Mutations in a minibinder against a YdhG-like domain-containing protein

The target was a YdhG-like domain-containing protein from Bacteroidota.

Target sequence: MNNRHQWRFNVSQRLMEPGTKAFLEFVRKILIPLPGVTEKMCYNTPAFYVNKKIFCRLREDCETFVVQSIERDKWMEAAPLIFYITDHYLNTDYILVDLKTVSPDDLKSLLLTAWRNRAPKKLLEGYERLTQ

Starting minibinder sequence: MSKEELEILREQTRILQEVFEKAGGKVGESFYELASLFKKALEEAYKKANKKDQKILLKYLKQLEPLLKKAKKSIKAQAKAAKQ

Backbone model:
Amino acid sequence: MNNRHQWRFNVSQRLMEPGTKAFLEFVRKILIPLPGVTEKMCYNTPAFYVNKKIFCRLREDCETFVVQSIERDKWMEAAPLIFYITDHYLNTDYILVDLKTVSPDDLKSLLLTAWRNRAPKKLLEGYERLTQ
Amino acid sequence: MSKEELEILREQTRILQEVFEKAGGKVGESFYELASLFKKALEEAYKKANKKDQKILLKYLKQLEPLLKKAKKSIKAQAKAAKQ
Repeated sequence: MNNRHQWRFNVSQRLMEPGTKAFLEFVRKILIPLPGVTEKMCYNTPAFYVNKKIFCRLREDCETFVVQSIERDKWMEAAPLIFYITDHYLNTDYILVDLKTVSPDDLKSLLLTAWRNRAPKKLLEGYERLTQ
Repeated sequence: MSKEELEILREQTRILQEVFEKAGGKVGESFYELASLFKKALEEAYKKANKKDQKILLKYLKQLEPLLKKAKKSIKAQAKAAKQ
């Protein structure tokens, strides 16, 4: 029973699609070098943590990224078709990002800000000394 | 590869072109890197594809090549202007 709707819910096949692989490699090149960052599978999709705190993950549709953002209202006002929430995220500080249309430079900015927001203070202080 | 997979790759190529055009050609290093990674993924798909699909994938690769060249030139120009 293989229709497009059921096939798209097969996450392991979706993760092997050339576009998804390219996107994940892009995200990994940004995040993995950052202090304290690890990648783990979170319910069949990649998720990124800093010191045990999750700050972003790929959704099971492989078309949406979930990112911690205390400035999410700014992003949603600027481009509501790209940056949005659903009811599930209403009482959180997470934003959903449409990967098909988001500017990669905007996504990088969101990811770095999420890492800074979640990282322990001492880790950030160490990082800032090394980069100055 | 399936017709659906080829359609997804066509759409992703079109989206990269659209992002570039909406930015007026002033894209950053992250755009260049993602587009380069997508080109690499297309090249890997090309190597595994049958001759019919290779013809289609080559069209997408030829659309990406000038986009990458323009993006690289734009990034160099922006870096030079920011230095001054």

All structures and binding outcomes here were predicted by computer rather than measured.

1. The first step was E4W/Q12S, and in the modelled complex this variant bound about as favorably as the starting design, our reference. Both positions lay in the binder's first helix, where E4 had no stable contact and Q12 only grazed the target's G19. S12 made no steady contact, while W4 settled against the target's A22, F23, F26, L99, V102, P104 and L107. Such a nonpolar patch suits tryptophan, but the binder docked differently, so it may simply have traded one interface for another. Neither mutation was kept.

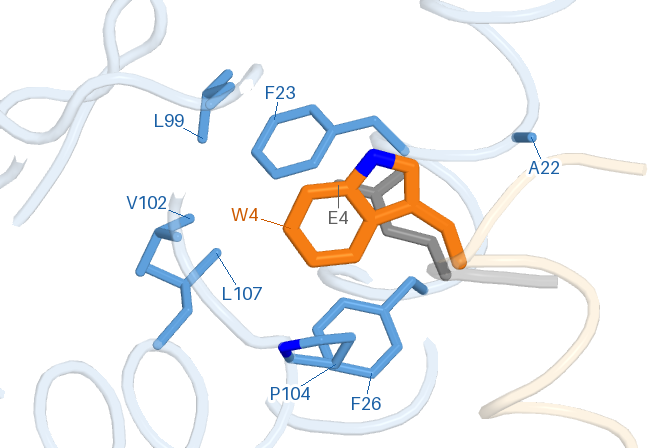
E4W is shown with the old binder laid onto the new pose, the old side chain in gray, the new one in orange, and target residues including F23, F26 and P104 in blue. Throughout, dashed lines are the polar contacts of just the one model drawn; the description keeps to bonds found in a majority of the models.

2. Next came E29A, which did not alter predicted binding. This position, at the start of the binder's second helix, just brushed the target's D105 as either glutamate or alanine. Removing a negative charge near an aspartate can relieve repulsion, but here the contact was probably too marginal to matter. The reference stayed the same.

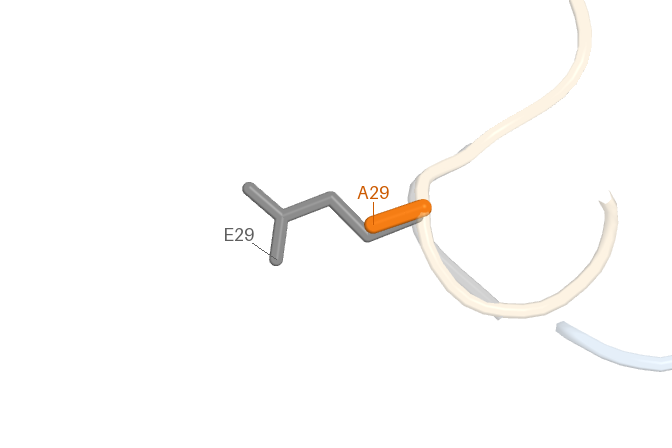
E29A is shown with no target residue near enough to be drawn.

3. L34W yielded a binder expected to grip the target less firmly than the reference. L34, in the second helix, had rested against the target's F26 and P104. With tryptophan there, the binder could not be placed reliably. The new side chain was still hydrophobic, so the likely trouble was fitting its broad rings into a space suited to leucine. L34 was retained.

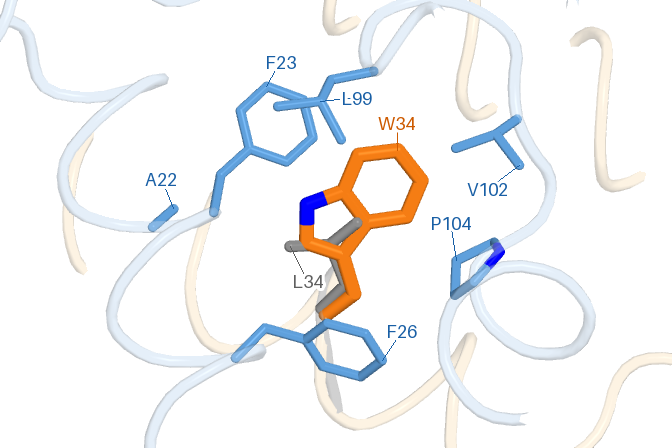
L34W is shown with the target's A22, F23, F26, L99, V102 and P104.

4. For E4D, the short version was likely no change in binding. The mutation kept the negative charge and shortened the side chain by one carbon. Neither residue engaged the target steadily from this spot in the first helix, so there was apparently little to gain or lose, and E4 stayed.

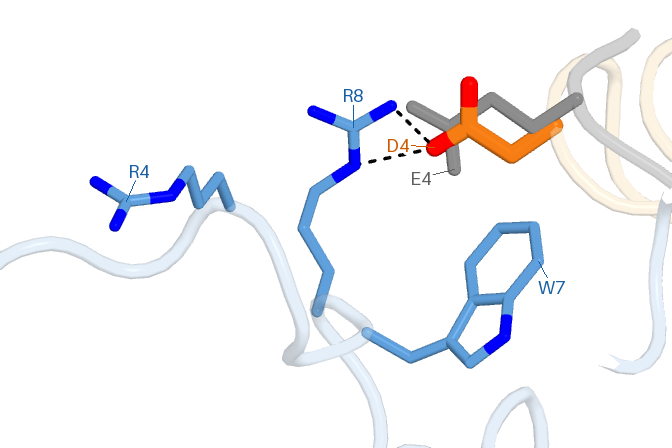
E4D is shown with the target's R4, W7 and R8.

5. E5S/L42V appeared to improve predicted binding greatly. In the first helix, E5 had no regular partner, whereas S5 formed a hydrogen bond to E17 in a target loop. A serine hydroxyl can donate to a carboxylate that glutamate would repel. Position 42, in the second helix, had no lasting target contact before or after. That made serine the easier explanation, but valine could have affected the binder's own packing, and the mutations were never separated. Both went forward in the new reference.

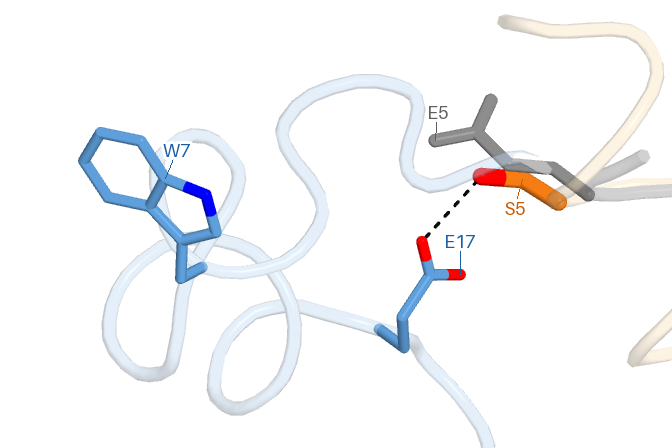
E5S is shown with the target's W7 and E17.

6. In the computed complex, the A41S variant bound less favorably than this reference. A41, in the second helix, sat against the target's P18. Serine preserved that contact and added a hydrogen bond to the proline's backbone. Why would that not help? Plausibly, stripping water from a hydroxyl at a snug nonpolar contact cost more than the bond repaid. Alanine remained.

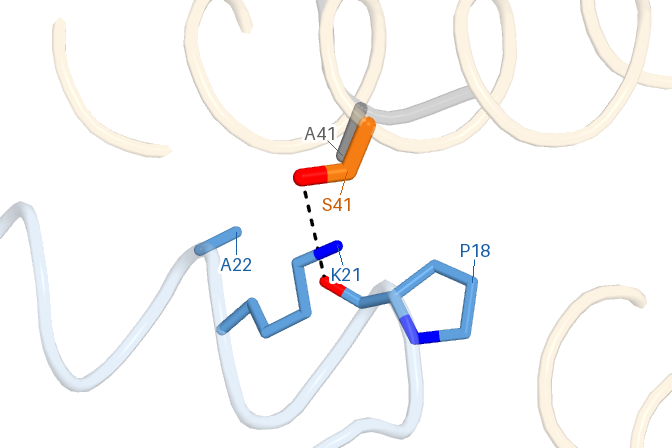
A41S is shown with the target's P18, K21 and A22.

7. In this binder, S30W sharply reduced predicted binding. S30, early in the second helix, nestled among the target's F26, P104 and D105, and hydrogen-bonded to D105 through both backbone and side chain. The tryptophan variant had no dependable docking arrangement. It presumably crowded a tight junction while also giving up the serine hydroxyl, and it was dropped.

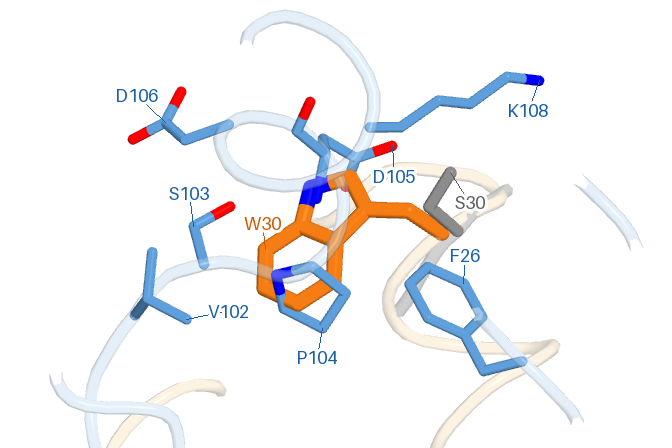
S30W is laid onto the earlier design's pose, with target residues including F26, P104 and D105.

8. S30F gave a binder predicted to hold the target far less firmly than the reference. Phenylalanine might have paired with the target's aromatic F26, but no trustworthy complex emerged. Like tryptophan, it was much larger than serine and lacked the hydroxyl that had bonded to the target's D105, which suggested a similar problem. The reference was unchanged.

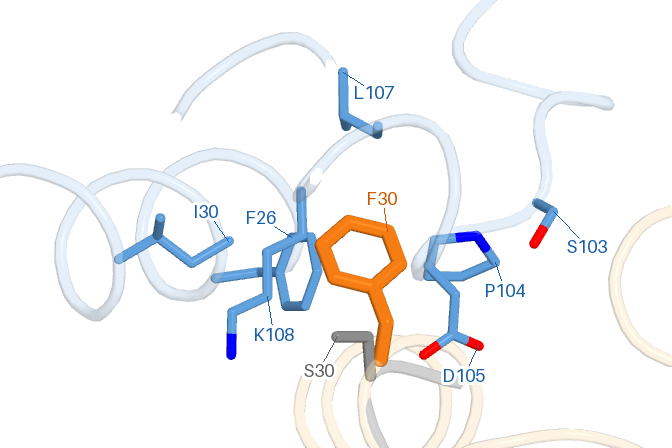
S30F is laid onto the earlier design's pose, with target residues including F26, P104, D105 and K108.

9. The brief verdict on G28Y was likely much worse binding. G28, in the loop between the binder's first and second helices, had made a backbone hydrogen bond to the target's D105. Tyrosine leaned on D105 instead, and the salt bridge from the binder's E33 to the target's K29 disappeared. A bulky aromatic ring may have sat poorly in this turn, although the lost contacts were not necessarily the cause. Glycine was kept.

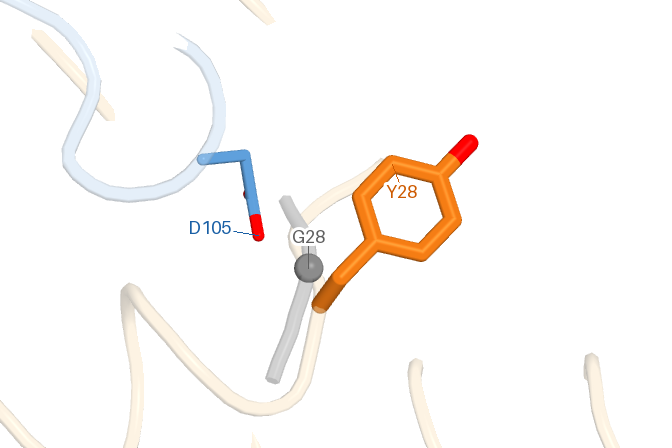
G28Y is shown with the target's D105.

10. G28D/A41L appeared to impair modelled binding severely, and it left the binder's placement uncertain. Aspartate put a negative charge where the binder's loop had bonded to the target's acidic D105. Leucine added bulk where the small A41 had met the target's P18. Repulsion, crowding or both could have been responsible, and neither mutation was carried forward.

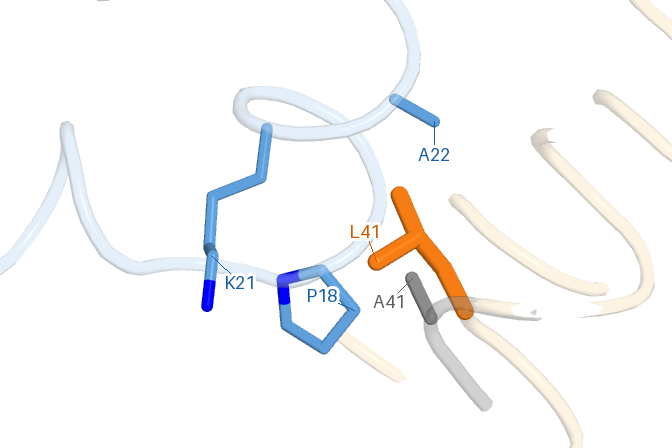
A41L is shown with the target's P18, K21 and A22.

11. In simulation, the L34G variant bound far less favorably than the reference. The binder's L34 by now touched the target's F23 as well as F26 and P104, and without it no convincing complex formed. Glycine removed the side chain that covered this nonpolar patch, and it also tends to destabilize helices. Together with L34W, this pointed to a need for a medium-sized hydrophobic residue. Leucine stayed.

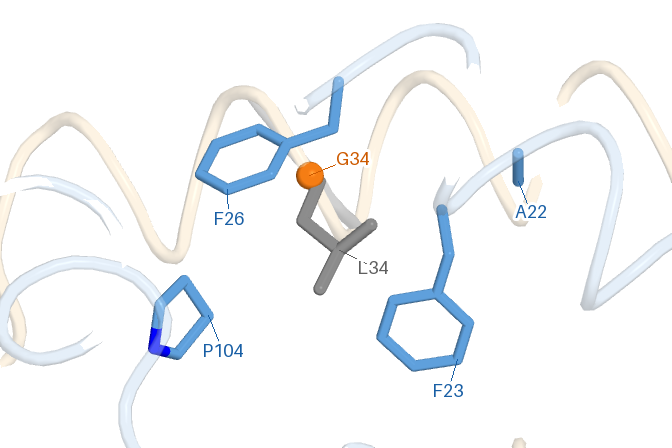
L34G is laid onto the earlier design's pose, with the target's A22, F23, F26 and P104.

12. S30L strongly reduced computed binding. Where serine had fitted against the target's F26, P104 and D105, leucine left the binder without a well-defined position. The difficulty at this site therefore went beyond aromatic rings: a branched aliphatic group was probably also too large, and it had no side-chain hydrogen bond to offer D105. The mutation was discarded.

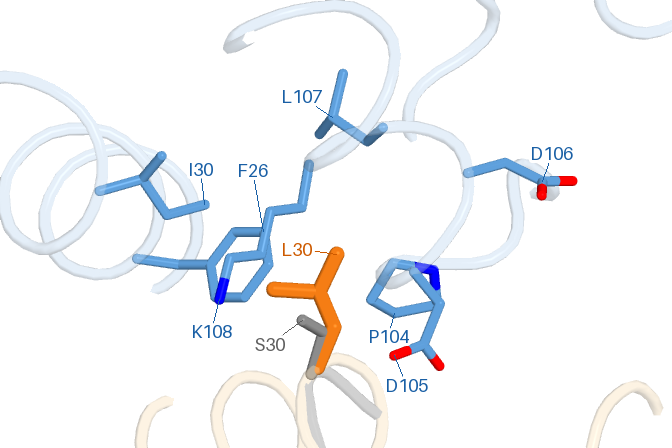
S30L is laid onto the earlier design's pose, with target residues including F26, P104 and D105.

13. S30D produced a binder expected to grip far less firmly than the reference. Aspartate still lay against the target's F26 and P104, and it even formed a salt bridge with the target's K108. However, the hydrogen bonds to the target's D105 were gone, and like charges now sat close together. That exchange seemed to outweigh the salt bridge, so S30 was retained.

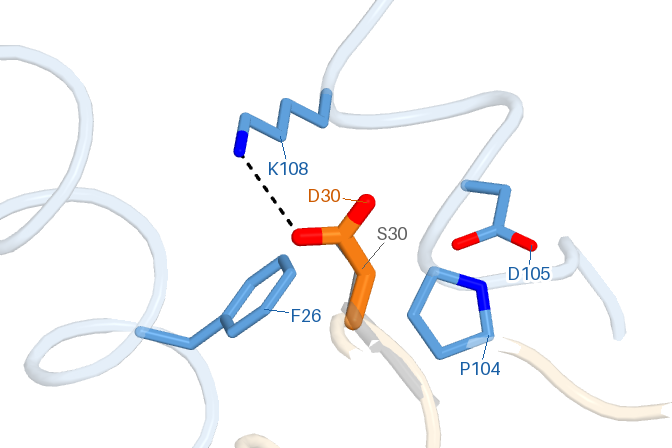
S30D is shown with the target's F26, P104, D105 and K108.

14. For G28R, the short answer was likely no change in binding. Arginine rested on the target's D105 in place of glycine's backbone hydrogen bond. The binder also lost the backbone bond from S30 to D105 and the salt bridge from E33 to the target's K29. Tyrosine had fared much worse with similar losses, so those contacts alone did not explain the outcomes. Perhaps a positive charge near D105 compensated. The reference kept G28.

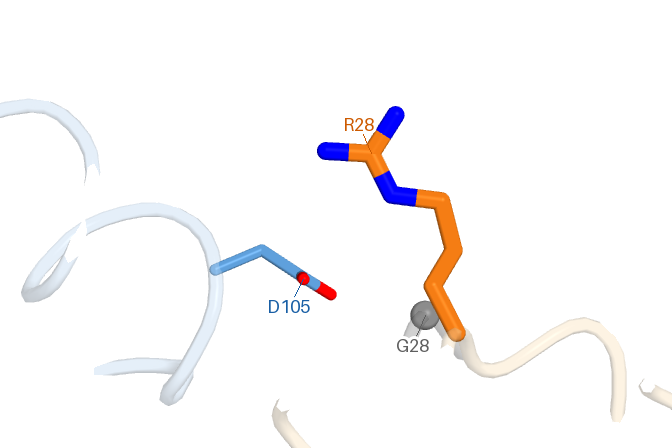
G28R is shown with the target's D105.

15. F31I appeared to weaken predicted binding drastically. F31, in the second helix, had lain against the target's P104, and aromatic rings often pair well with proline. The isoleucine variant could not be docked with confidence. Its shorter, branched side chain may have missed the proline or disturbed the binder's own packing, so hydrophobicity alone seemed insufficient. F31 remained.

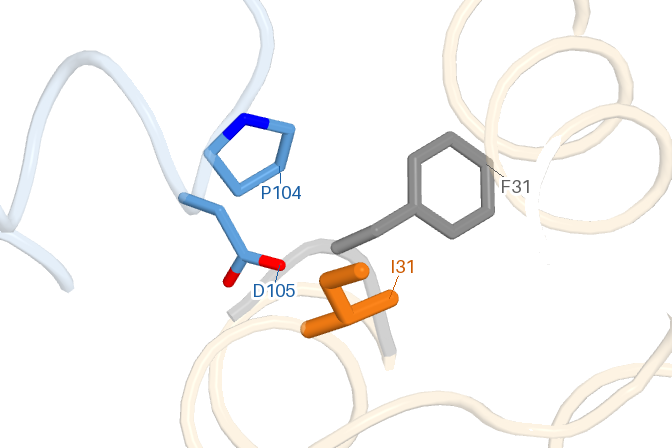
F31I is shown with the target's P104 and D105.

16. In the modelled complex, the I8L variant bound far more favorably than the reference. I8, in the first helix, had only skimmed the target's E17, while L8 packed against it. The two residues are isomers, but leucine branches farther from the backbone and is generally more comfortable in a helix. Better reach or a steadier helix may have helped, though the modest contact change did not fully explain so large a gain. This variant became the reference.

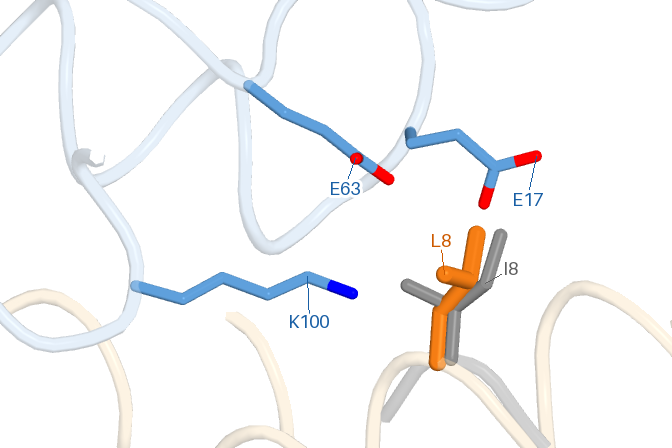
I8L is shown with the target's E17, E63 and K100.

17. In this binder, V19Q boosted predicted binding. Valine, late in the first helix, had touched T101 in a target loop. Glutamine hydrogen-bonded to the backbone of the target's T101 and V102, and its longer, polar side chain plausibly suited that exposed backbone. Elsewhere, the binder's Q12 gained a bond to the target's K100 backbone, and the binder's L37 and F38 reached the target's K29 and A22, respectively. The backbone bonds from the binder's G28 and S30 to the target's D105 were lost. V19Q joined the reference.

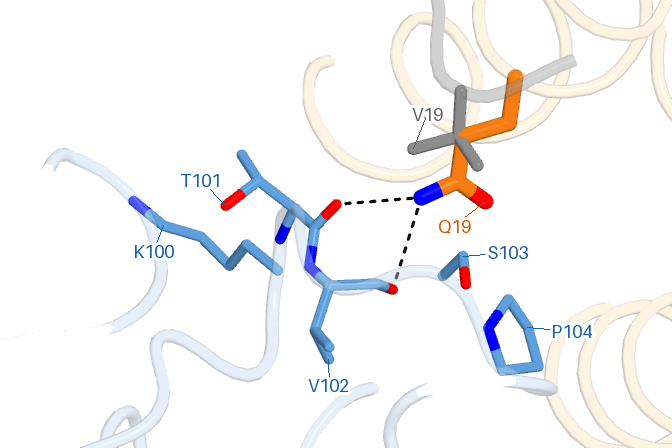
V19Q is shown with the target's K100, T101, V102, S103 and P104.

18. Q12V yielded a binder computed to grip about as firmly as the reference. Valine kept this first-helix position against the target's F23 but could not bond to the target's K100 backbone. The binder's S5 went from hydrogen bonding to simple packing with the target's E17, and the binder's F38 left the target's A22. Meanwhile, the binder's M1 and L8 met the target's P18 and G19, respectively. These changes may have balanced out, and Q12 was kept.

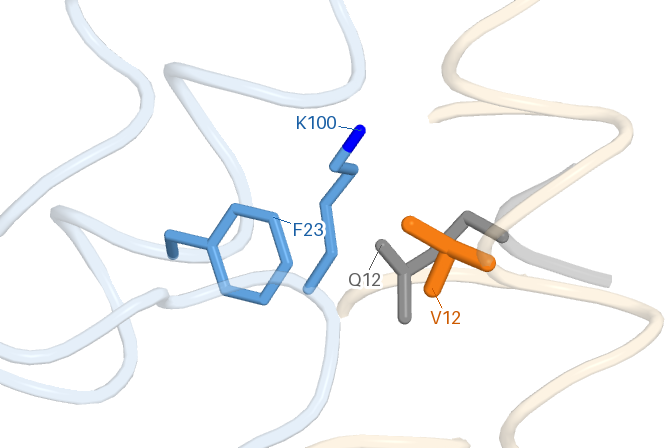
Q12V is shown with the target's F23 and K100.

19. The summary for F38V was likely no change in binding. F38, in the second helix, had covered the target's G19 and A22, whereas valine scarcely reached A22. The binder's S5 and Q12 lost their hydrogen bonds, but its M1, S5 and L8 gained packing against the target's P18, E17 and G19, respectively. The ring seemed dispensable, perhaps because the first helix took up the slack. The reference stood.

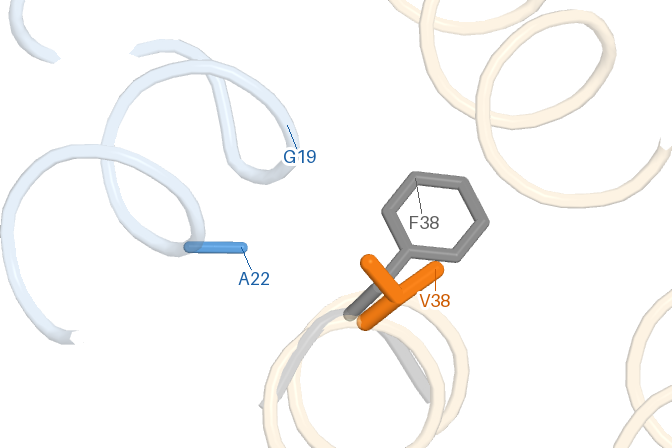
F38V is shown with the target's G19 and A22.

The best design overall was the reference from step 17, carrying E5S/I8L/V19Q/L42V. It was predicted to bind far better than the start, through a confidently modelled interface.

Final sequence: MSKESLELLREQTRILQEQFEKAGGKVGESFYELASLFKKAVEEAYKKANKKDQKILLKYLKQLEPLLKKAKKSIKAQAKAAKQ

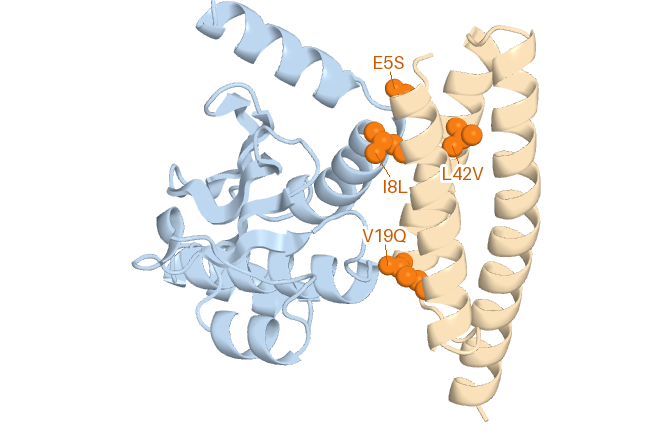
The whole final complex is shown with the target in pale blue, the binder in pale orange and the side chains of E5S/I8L/V19Q/L42V as orange spheres.

So what did this target want from a binder? The predictions favored a close fit between the binder's second helix and the target's F23, F26, P104 and D105. On the binder, that meant a small hydrogen-bonding serine at 30, an aromatic ring at 31 and a medium-sized hydrophobic leucine at 34. Farther along, alanine at 41 suited the target's P18. The binder's E33 and L37 also lined the interface, though neither was mutated.

Along the first helix, the predictions favored leucine at 8 and glutamine at 19, the latter reaching the backbone of the target's T101 and V102. They also favored serine at 5 facing the target's E17, although it was tested only together with valine at 42. Binder positions 4, 12, 29 and 38 tolerated the mutations tried, and loop position 28 accepted arginine in place of glycine.

The things to avoid in the binder, by these predictions, were bulk or negative charge at 30, isoleucine at 31, a much larger or smaller residue at 34, tyrosine at 28 and serine at 41. An added hydrogen bond or salt bridge was no guarantee of better predicted binding, since the side chain apparently also had to suit its neighbors in size, polarity and charge.